Side-chain swaps in an antibody Fv against a Geobacteraceae protein

The target is a C_GCAxxG_C_C family protein from Geobacteraceae: MSRIQAEQLALAHSESGLHCAESVASAITKLFCPDQAGIVCRMATGFGGGLAGSRQEACGALTGGVLAIGLLCGRTTPEQDRETAYRISTAYRERFMARFGASICQTLRDGFTTDDTRTACRSLTAEAAGMLYDLLQEHGYAVNRF

The starting Fv, numbered sequentially along each chain: VH: EVQLQQSGPVLVKPGASVKISCKASGYTFTKHKIHWVRQSNGKSLEWIGRINPKNGSTSYKHNFKDKASLTVDKSSSTAYMELHSLTSEDSAVYYCARRSIDYWGQGTTLTVSS VL: QAVVTQESALTTSPGETVTLTCRSSTGALISKYYINWVQEKPDHLFTGLIAGTKKRIPGVPARFSGSLIGDKAALTITGAQTEDEAIYFCALSEVFEMVFGGGTKLTVL

In silico complex, binder last:
Amino acid sequence: MSRIQAEQLALAHSESGLHCAESVASAITKLFCPDQAGIVCRMATGFGGGLAGSRQEACGALTGGVLAIGLLCGRTTPEQDRETAYRISTAYRERFMARFGASICQTLRDGFTTDDTRTACRSLTAEAAGMLYDLLQEHGYAVNRF
Amino acid sequence: EVQLQQSGPVLVKPGASVKISCKASGYTFTKHKIHWVRQSNGKSLEWIGRINPKNGSTSYKHNFKDKASLTVDKSSSTAYMELHSLTSEDSAVYYCARRSIDYWGQGTTLTVSS
Amino acid sequence: QAVVTQESALTTSPGETVTLTCRSSTGALISKYYINWVQEKPDHLFTGLIAGTKKRIPGVPARFSGSLIGDKAALTITGAQTEDEAIYFCALSEVFEMVFGGGTKLTVL
């Protein structure tokens, strides 16, 4: 498994018609926890287009990735560790900001090279999935767990 | 009819700055991004950067980030590129292009000579 | 930084079909790029031909078409004409950057 495979999977999901949040969440979940890919994809639907298409909130590639992080290392009780999910989500956001310069959907769209925002979003989504793949590997997560 | 009319050729000495204009007509100026591209002798095209006239948002290729400054004047439908600290290596023909680089200006020849 | 590769030169004859190609040197999926083709004629006359891989820009003759072939973007001229002798550039756009190929000199004899 490699970063390129994560990028390819997210790109394929986006080309099939899934939006950025669904595409990142599904691609990562399919690699690291495949039994949960369907449910995580459903959970990601509302985050598309900067939250429900508003374009005014965080990019779906970022929020979809955070959903996948939560699946892998999130908690269900306040006694369980929160800091692992925060640490990985912070690192993901930092790489995202370093590469793209913004996190708000409309701000990213205004900065795209061309006026074809669909193609730019697909490219961004693939790169974001690659970033998150690398981070998860660095934090000791193995593909096809369980 | 979409047209991009650029300012005329420029001859300057090393160390100078120059501002190249690109006046757009035939479409709603704020609806489409403007790209800047240069072509040096013996080289392919280099993308310099682009500007979104709606809000002034810019993106530059890394090696041009300190060399070029892109602005627009919405009231005159004109995009500008200012080039700083010129050297002979900056001698080239500079173009503006609209949107998905579908329409191009006629080019502005810049000669930097001592 | 990706390098965009095109054939340096191609020769064809009037009426023949010729295909110019364009690829990223990094081996990245070509479909992730927004892909343009532009034509340069003498005296630095640039015109856009194809945007978004296959969409002909209004006014461009129907003999020009764009496509993907394997890991490459392709510009096909079906029934080349002597006036098509020019330099053809592709451009691949990522999220915030655009990169041009080196250009293909097409000779029509």

All structures and binding outcomes here are computed predictions, not measurements.

Design 1. Could you say whether VL K32A is predicted to favor binding?

Result: No, it is strongly unfavorable. In the starting Fv, K32 of CDR-L1 rests against target L11; with alanine, no reliable complex emerges. Length, positive charge or both probably matter here. The starting Fv remains the parent, the best design so far and the basis for the next swap.

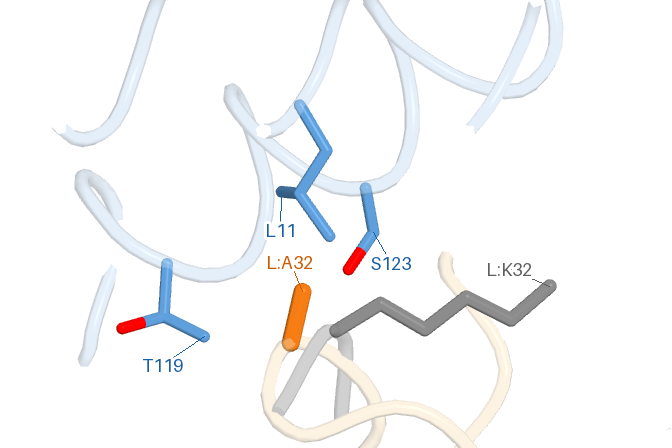
VL K32A near target L11, T119 and S123, with the old side chain gray, the new one orange and target residues blue. Only one of the repeated predictions is pictured each time, with dashes for its possible hydrogen bonds; the text follows the consensus of the predictions, so the two can differ.

Design 2. Is the predicted effect of VL Y34L on affinity enhancing, neutral or detrimental?

Result: Neutral, so the parent stays. Tyrosine lies against target T114, D116 and T119, while leucine reaches only T119. VL S31 loses its hydrogen bond to target E15, and VL K32 trades target L11 for E7, S123 and A126. These new contacts may offset the losses.

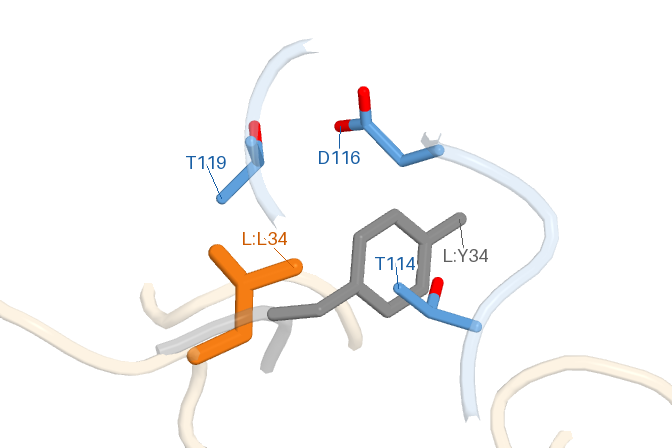
VL Y34L beside target T114, D116 and T119.

Design 3. With VH K33E, would the Fv be predicted to fare worse against the target, or better?

Result: Far worse, and the swap is dropped. This CDR-H1 lysine leans on target F112 and forms a salt bridge with D115. Glutamate leaves no credible binding mode, probably because it brings negative charge to a stretch carrying target D110 and D115.

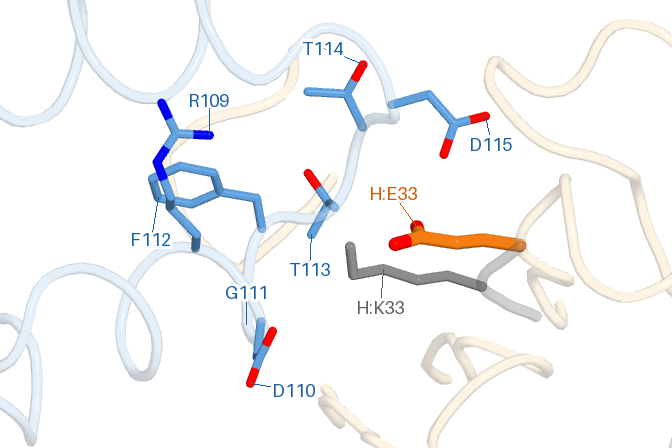
VH K33E beside target R109 through D115.

Design 4. Does VL M98R do anything to predicted binding?

Result: Yes, it weakens it greatly, and methionine stays. M98 in CDR-L3 sits against target T113, which both chains surround. With arginine the complex cannot be placed reliably, suggesting that this enclosed spot has no room for a large, charged group.

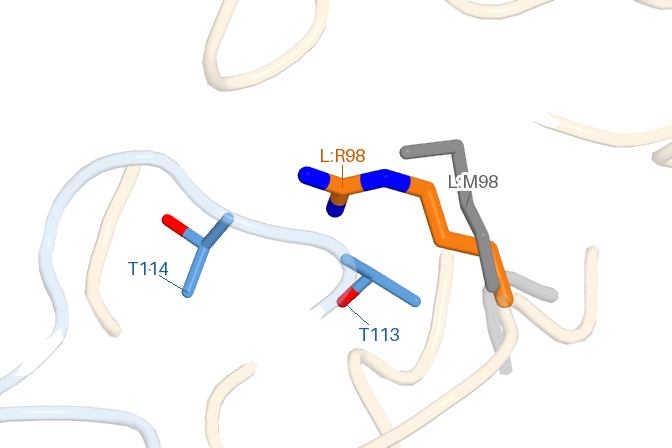
VL M98R near target T113 and T114.

Design 5. Is VL Y33G predicted to bind more strongly than the parent?

Result: No, far more weakly, so the parent stands. Tyrosine only grazes target T119, yet glycine yields no dependable complex. The contacts do not explain this; perhaps the ring supports CDR-L1, or glycine makes the loop too flexible.

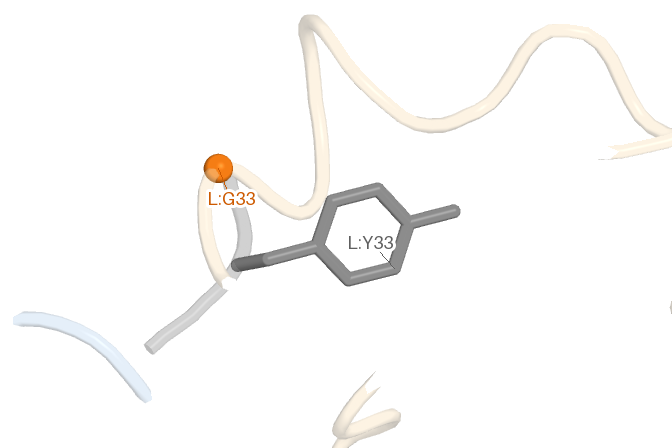
VL Y33G, with no target residue close enough to be drawn.

Design 6. Is it correct to say that VL V95I outperforms the parent in predicted binding?

Result: Yes, and it becomes the parent. Like valine, isoleucine nestles among target F100, F112, S123 and L124 and keeps the backbone hydrogen bonds to T113. Its extra carbon plausibly fills this largely hydrophobic pocket better. The gain comes even though VL E94 loses its salt bridge to target R99.

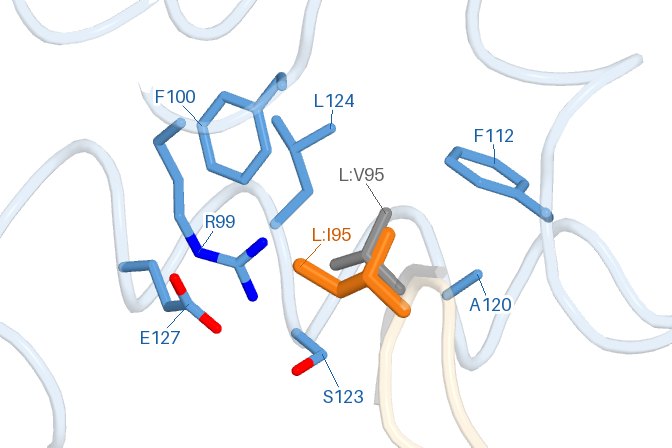
VL V95I among target F100, F112, S123 and L124.

Design 7. Could you say whether VL I95K is a favorable change for predicted binding?

Result: No, it is unfavorable, and isoleucine stays. Lysine keeps the pocket contacts and adds a hydrogen bond to target S123 and a salt bridge to E127. However, its charge lies near target R99, and VL L29 and K32 slip off target L11. The new polar bonds apparently fail to repay the cost of charge in this greasy pocket.

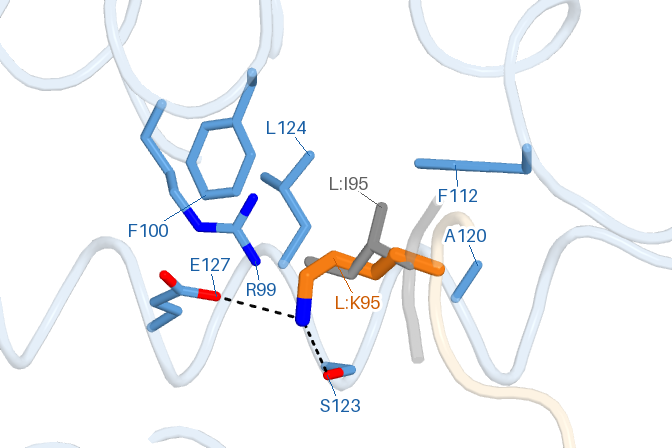
VL I95K among target R99, F100, F112, S123 and E127.

Design 8. How would you classify the predicted effect of VH S57T: enhancing, neutral or detrimental?

Result: Neutral, leaving the parent unchanged. This CDR-H2 serine brushes target D110 and G111, and threonine brushes only D110, while VH K33 loses its contact with target F112. Position 57 seems too peripheral for an added methyl group to matter.

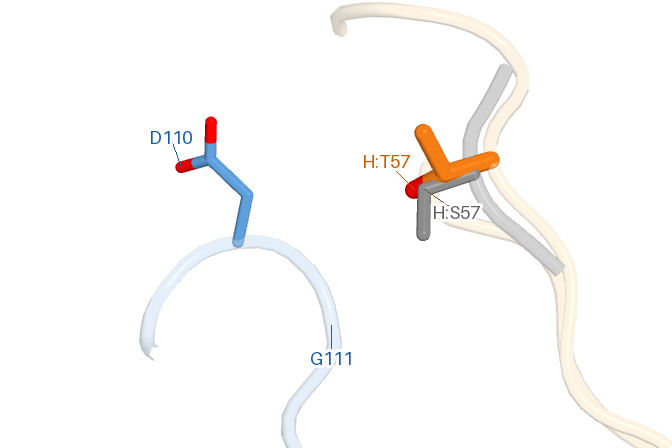
VH S57T near target D110 and G111.

Design 9. Would an Fv carrying VL S31R + K32R + E97V be expected to hold the target less well than the parent, or better?

Result: Better, and all three swaps pass into the new parent. At position 31, a hydrogen bond to target E15 becomes a salt bridge, with added contact to L11. R32 keeps target L11, pairs with E7 and E127, and hydrogen-bonds to S123. Position 97 gives up its backbone hydrogen bond to target T113. Long, positive side chains plausibly suit these acidic helices, but no swap can be credited alone.

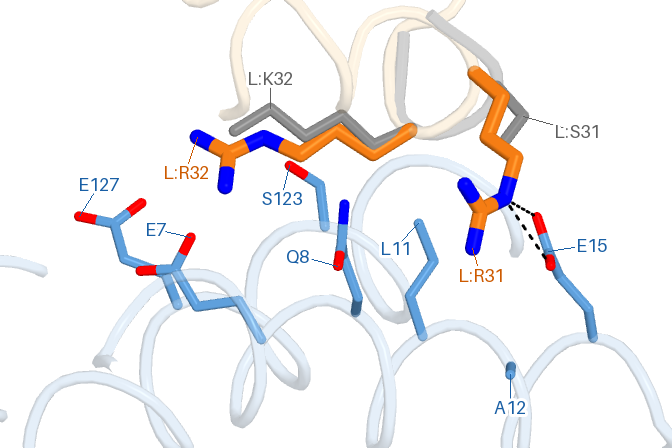
VL S31R and K32R facing target E7, L11, E15, S123 and E127.

Design 10. Does VH N52R + VH R99H + VL R31A do anything to modelled binding?

Result: Yes, it weakens it, and the parent is kept. Both VH positions go from glancing contacts to firmer ones: R52 forms a salt bridge with target D110, and H99 hydrogen-bonds to target D115. VL A31 loses the salt bridge to target E15 and hardly reaches L11. That loss may outweigh the gains, though the swaps are not tested separately.

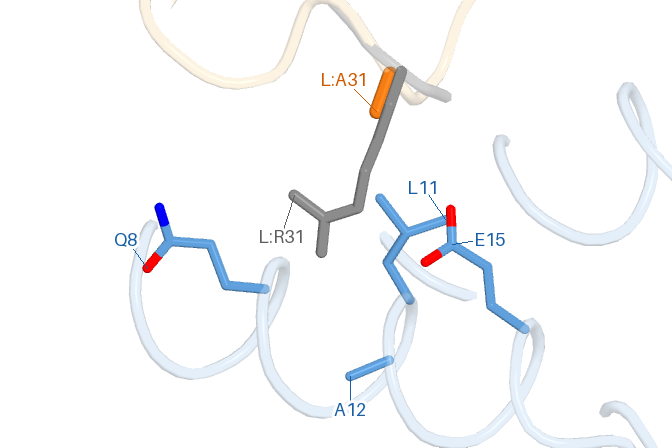
VL R31A near target L11 and E15.

Design 11. Is VL E94Y a stronger predicted binder than the parent?

Result: Yes, far stronger, and it becomes the parent. Glutamate offers only a backbone hydrogen bond to target T113, and in the starting Fv its charge sits close to target E127. Tyrosine lies against target S123 and E127 and hydrogen-bonds to the latter. VH K33 also gains contacts with target R109, D110 and T114. Replacing an acid with a neutral ring that can donate a hydrogen bond probably explains the gain.

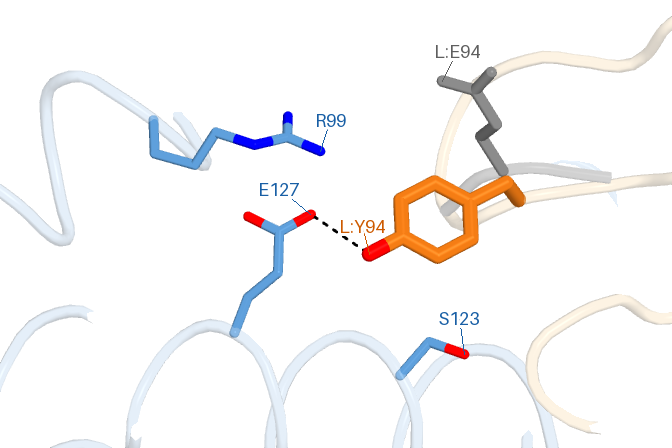
VL E94Y beside target R99, S123 and E127.

Design 12. Is it correct to say that VH K54T is predicted to outperform the parent?

Result: No, it is on par, and lysine is retained. K54 in CDR-H2 forms a salt bridge with target D110, whereas threonine makes no lasting contact. The bridge seems dispensable, perhaps because exposed charges are already well satisfied by water.

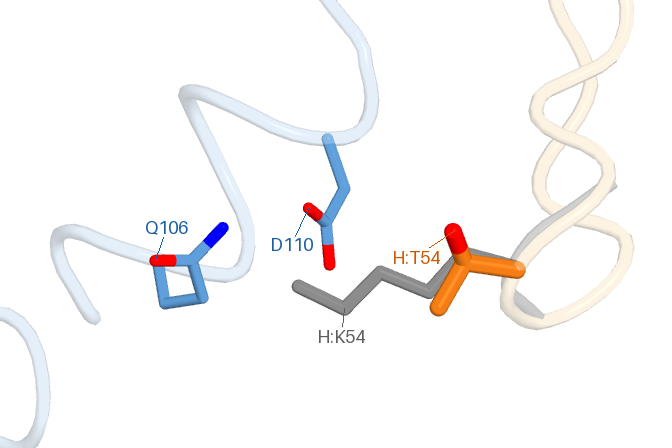
VH K54T near target Q106 and D110.

Design 13. Could you say whether VL L29I + Y33D + Y94F is predicted to favor binding?

Result: No, it is strongly unfavorable, and none of it is kept. Position 29 loses its faint contact with target Q8 and L11, and position 33 skims target S123 instead of T119. F94 leaves target S123 and E127, making only a backbone hydrogen bond to target R99. The missing hydroxyl at 94 may be responsible, but so may the loss of VL Y33, given design 5.

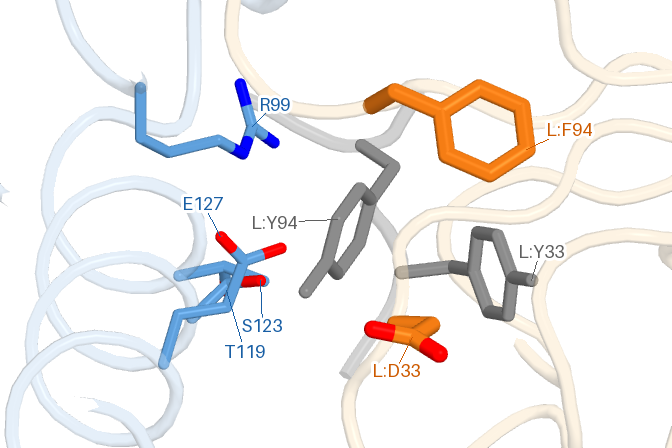
VL Y94F and Y33D near target R99, T119, S123 and E127.

Design 14. Is the computed effect of VH K33R + VL Y34F + VL F96Q on affinity enhancing, neutral or detrimental?

Result: Detrimental, so the parent stays. VH R33 still hydrogen-bonds along the target backbone and forms a salt bridge with D115, while VL F34 keeps the tyrosine's contacts. VL Q96 replaces an aromatic ring lying against target F100, G111 and F112 with hydrogen bonds to target R99 and the F100 backbone. VL Y94 also loses some contact with target E127. Losing the ring at 96 is a plausible cause, though it is not isolated.

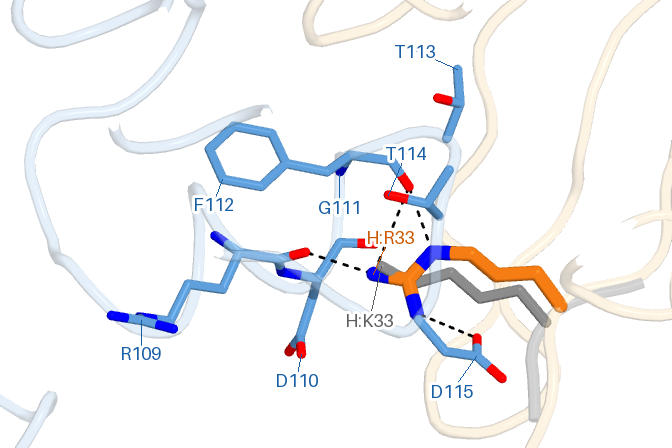
VH K33R beside target R109 through D115.

The best overall is design 11, predicted to bind far better than the starting Fv. It carries VL S31R + K32R + E94Y + V95I + E97V, with VH unchanged: VH: EVQLQQSGPVLVKPGASVKISCKASGYTFTKHKIHWVRQSNGKSLEWIGRINPKNGSTSYKHNFKDKASLTVDKSSSTAYMELHSLTSEDSAVYYCARRSIDYWGQGTTLTVSS VL: QAVVTQESALTTSPGETVTLTCRSSTGALIRRYYINWVQEKPDHLFTGLIAGTKKRIPGVPARFSGSLIGDKAALTITGAQTEDEAIYFCALSYIFVMVFGGGTKLTVL

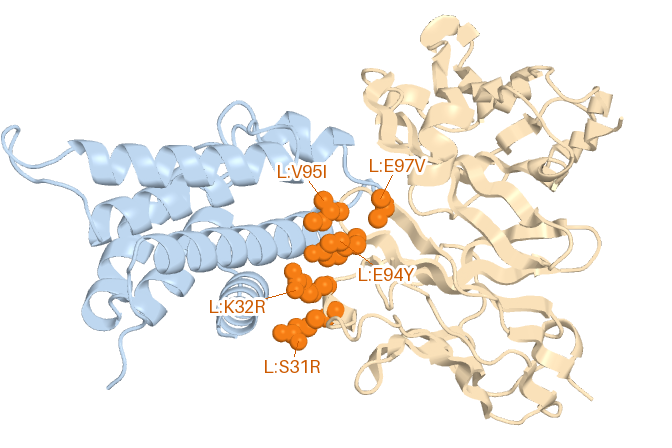
The final complex, with the target pale blue, the binder pale orange and side chains that differ from the start as orange spheres.

The predictions favor a binder that grips the target's D110 to D115 stretch from both chains. VH K33, H35 and R50 hydrogen-bond to its backbone, and VL S93 and I95 hydrogen-bond to T113. The hydrophobic patch around target F100, F112 and L124 prefers nonpolar side chains: isoleucine at VL 95 and probably phenylalanine at VL 96. Target E127 favors tyrosine over glutamate at VL 94, and the acidic helix bearing E7 and E15 appears to suit arginines at VL 31 and 32.

The predictions argue against an acid at VH 33, lysine at VL 95, arginine at VL 98, and stripping VL 32 or 33 of their large side chains. VH 54, VH 57 and VL 34 tolerate the single swaps tried. An added salt bridge alone does not promise stronger predicted binding.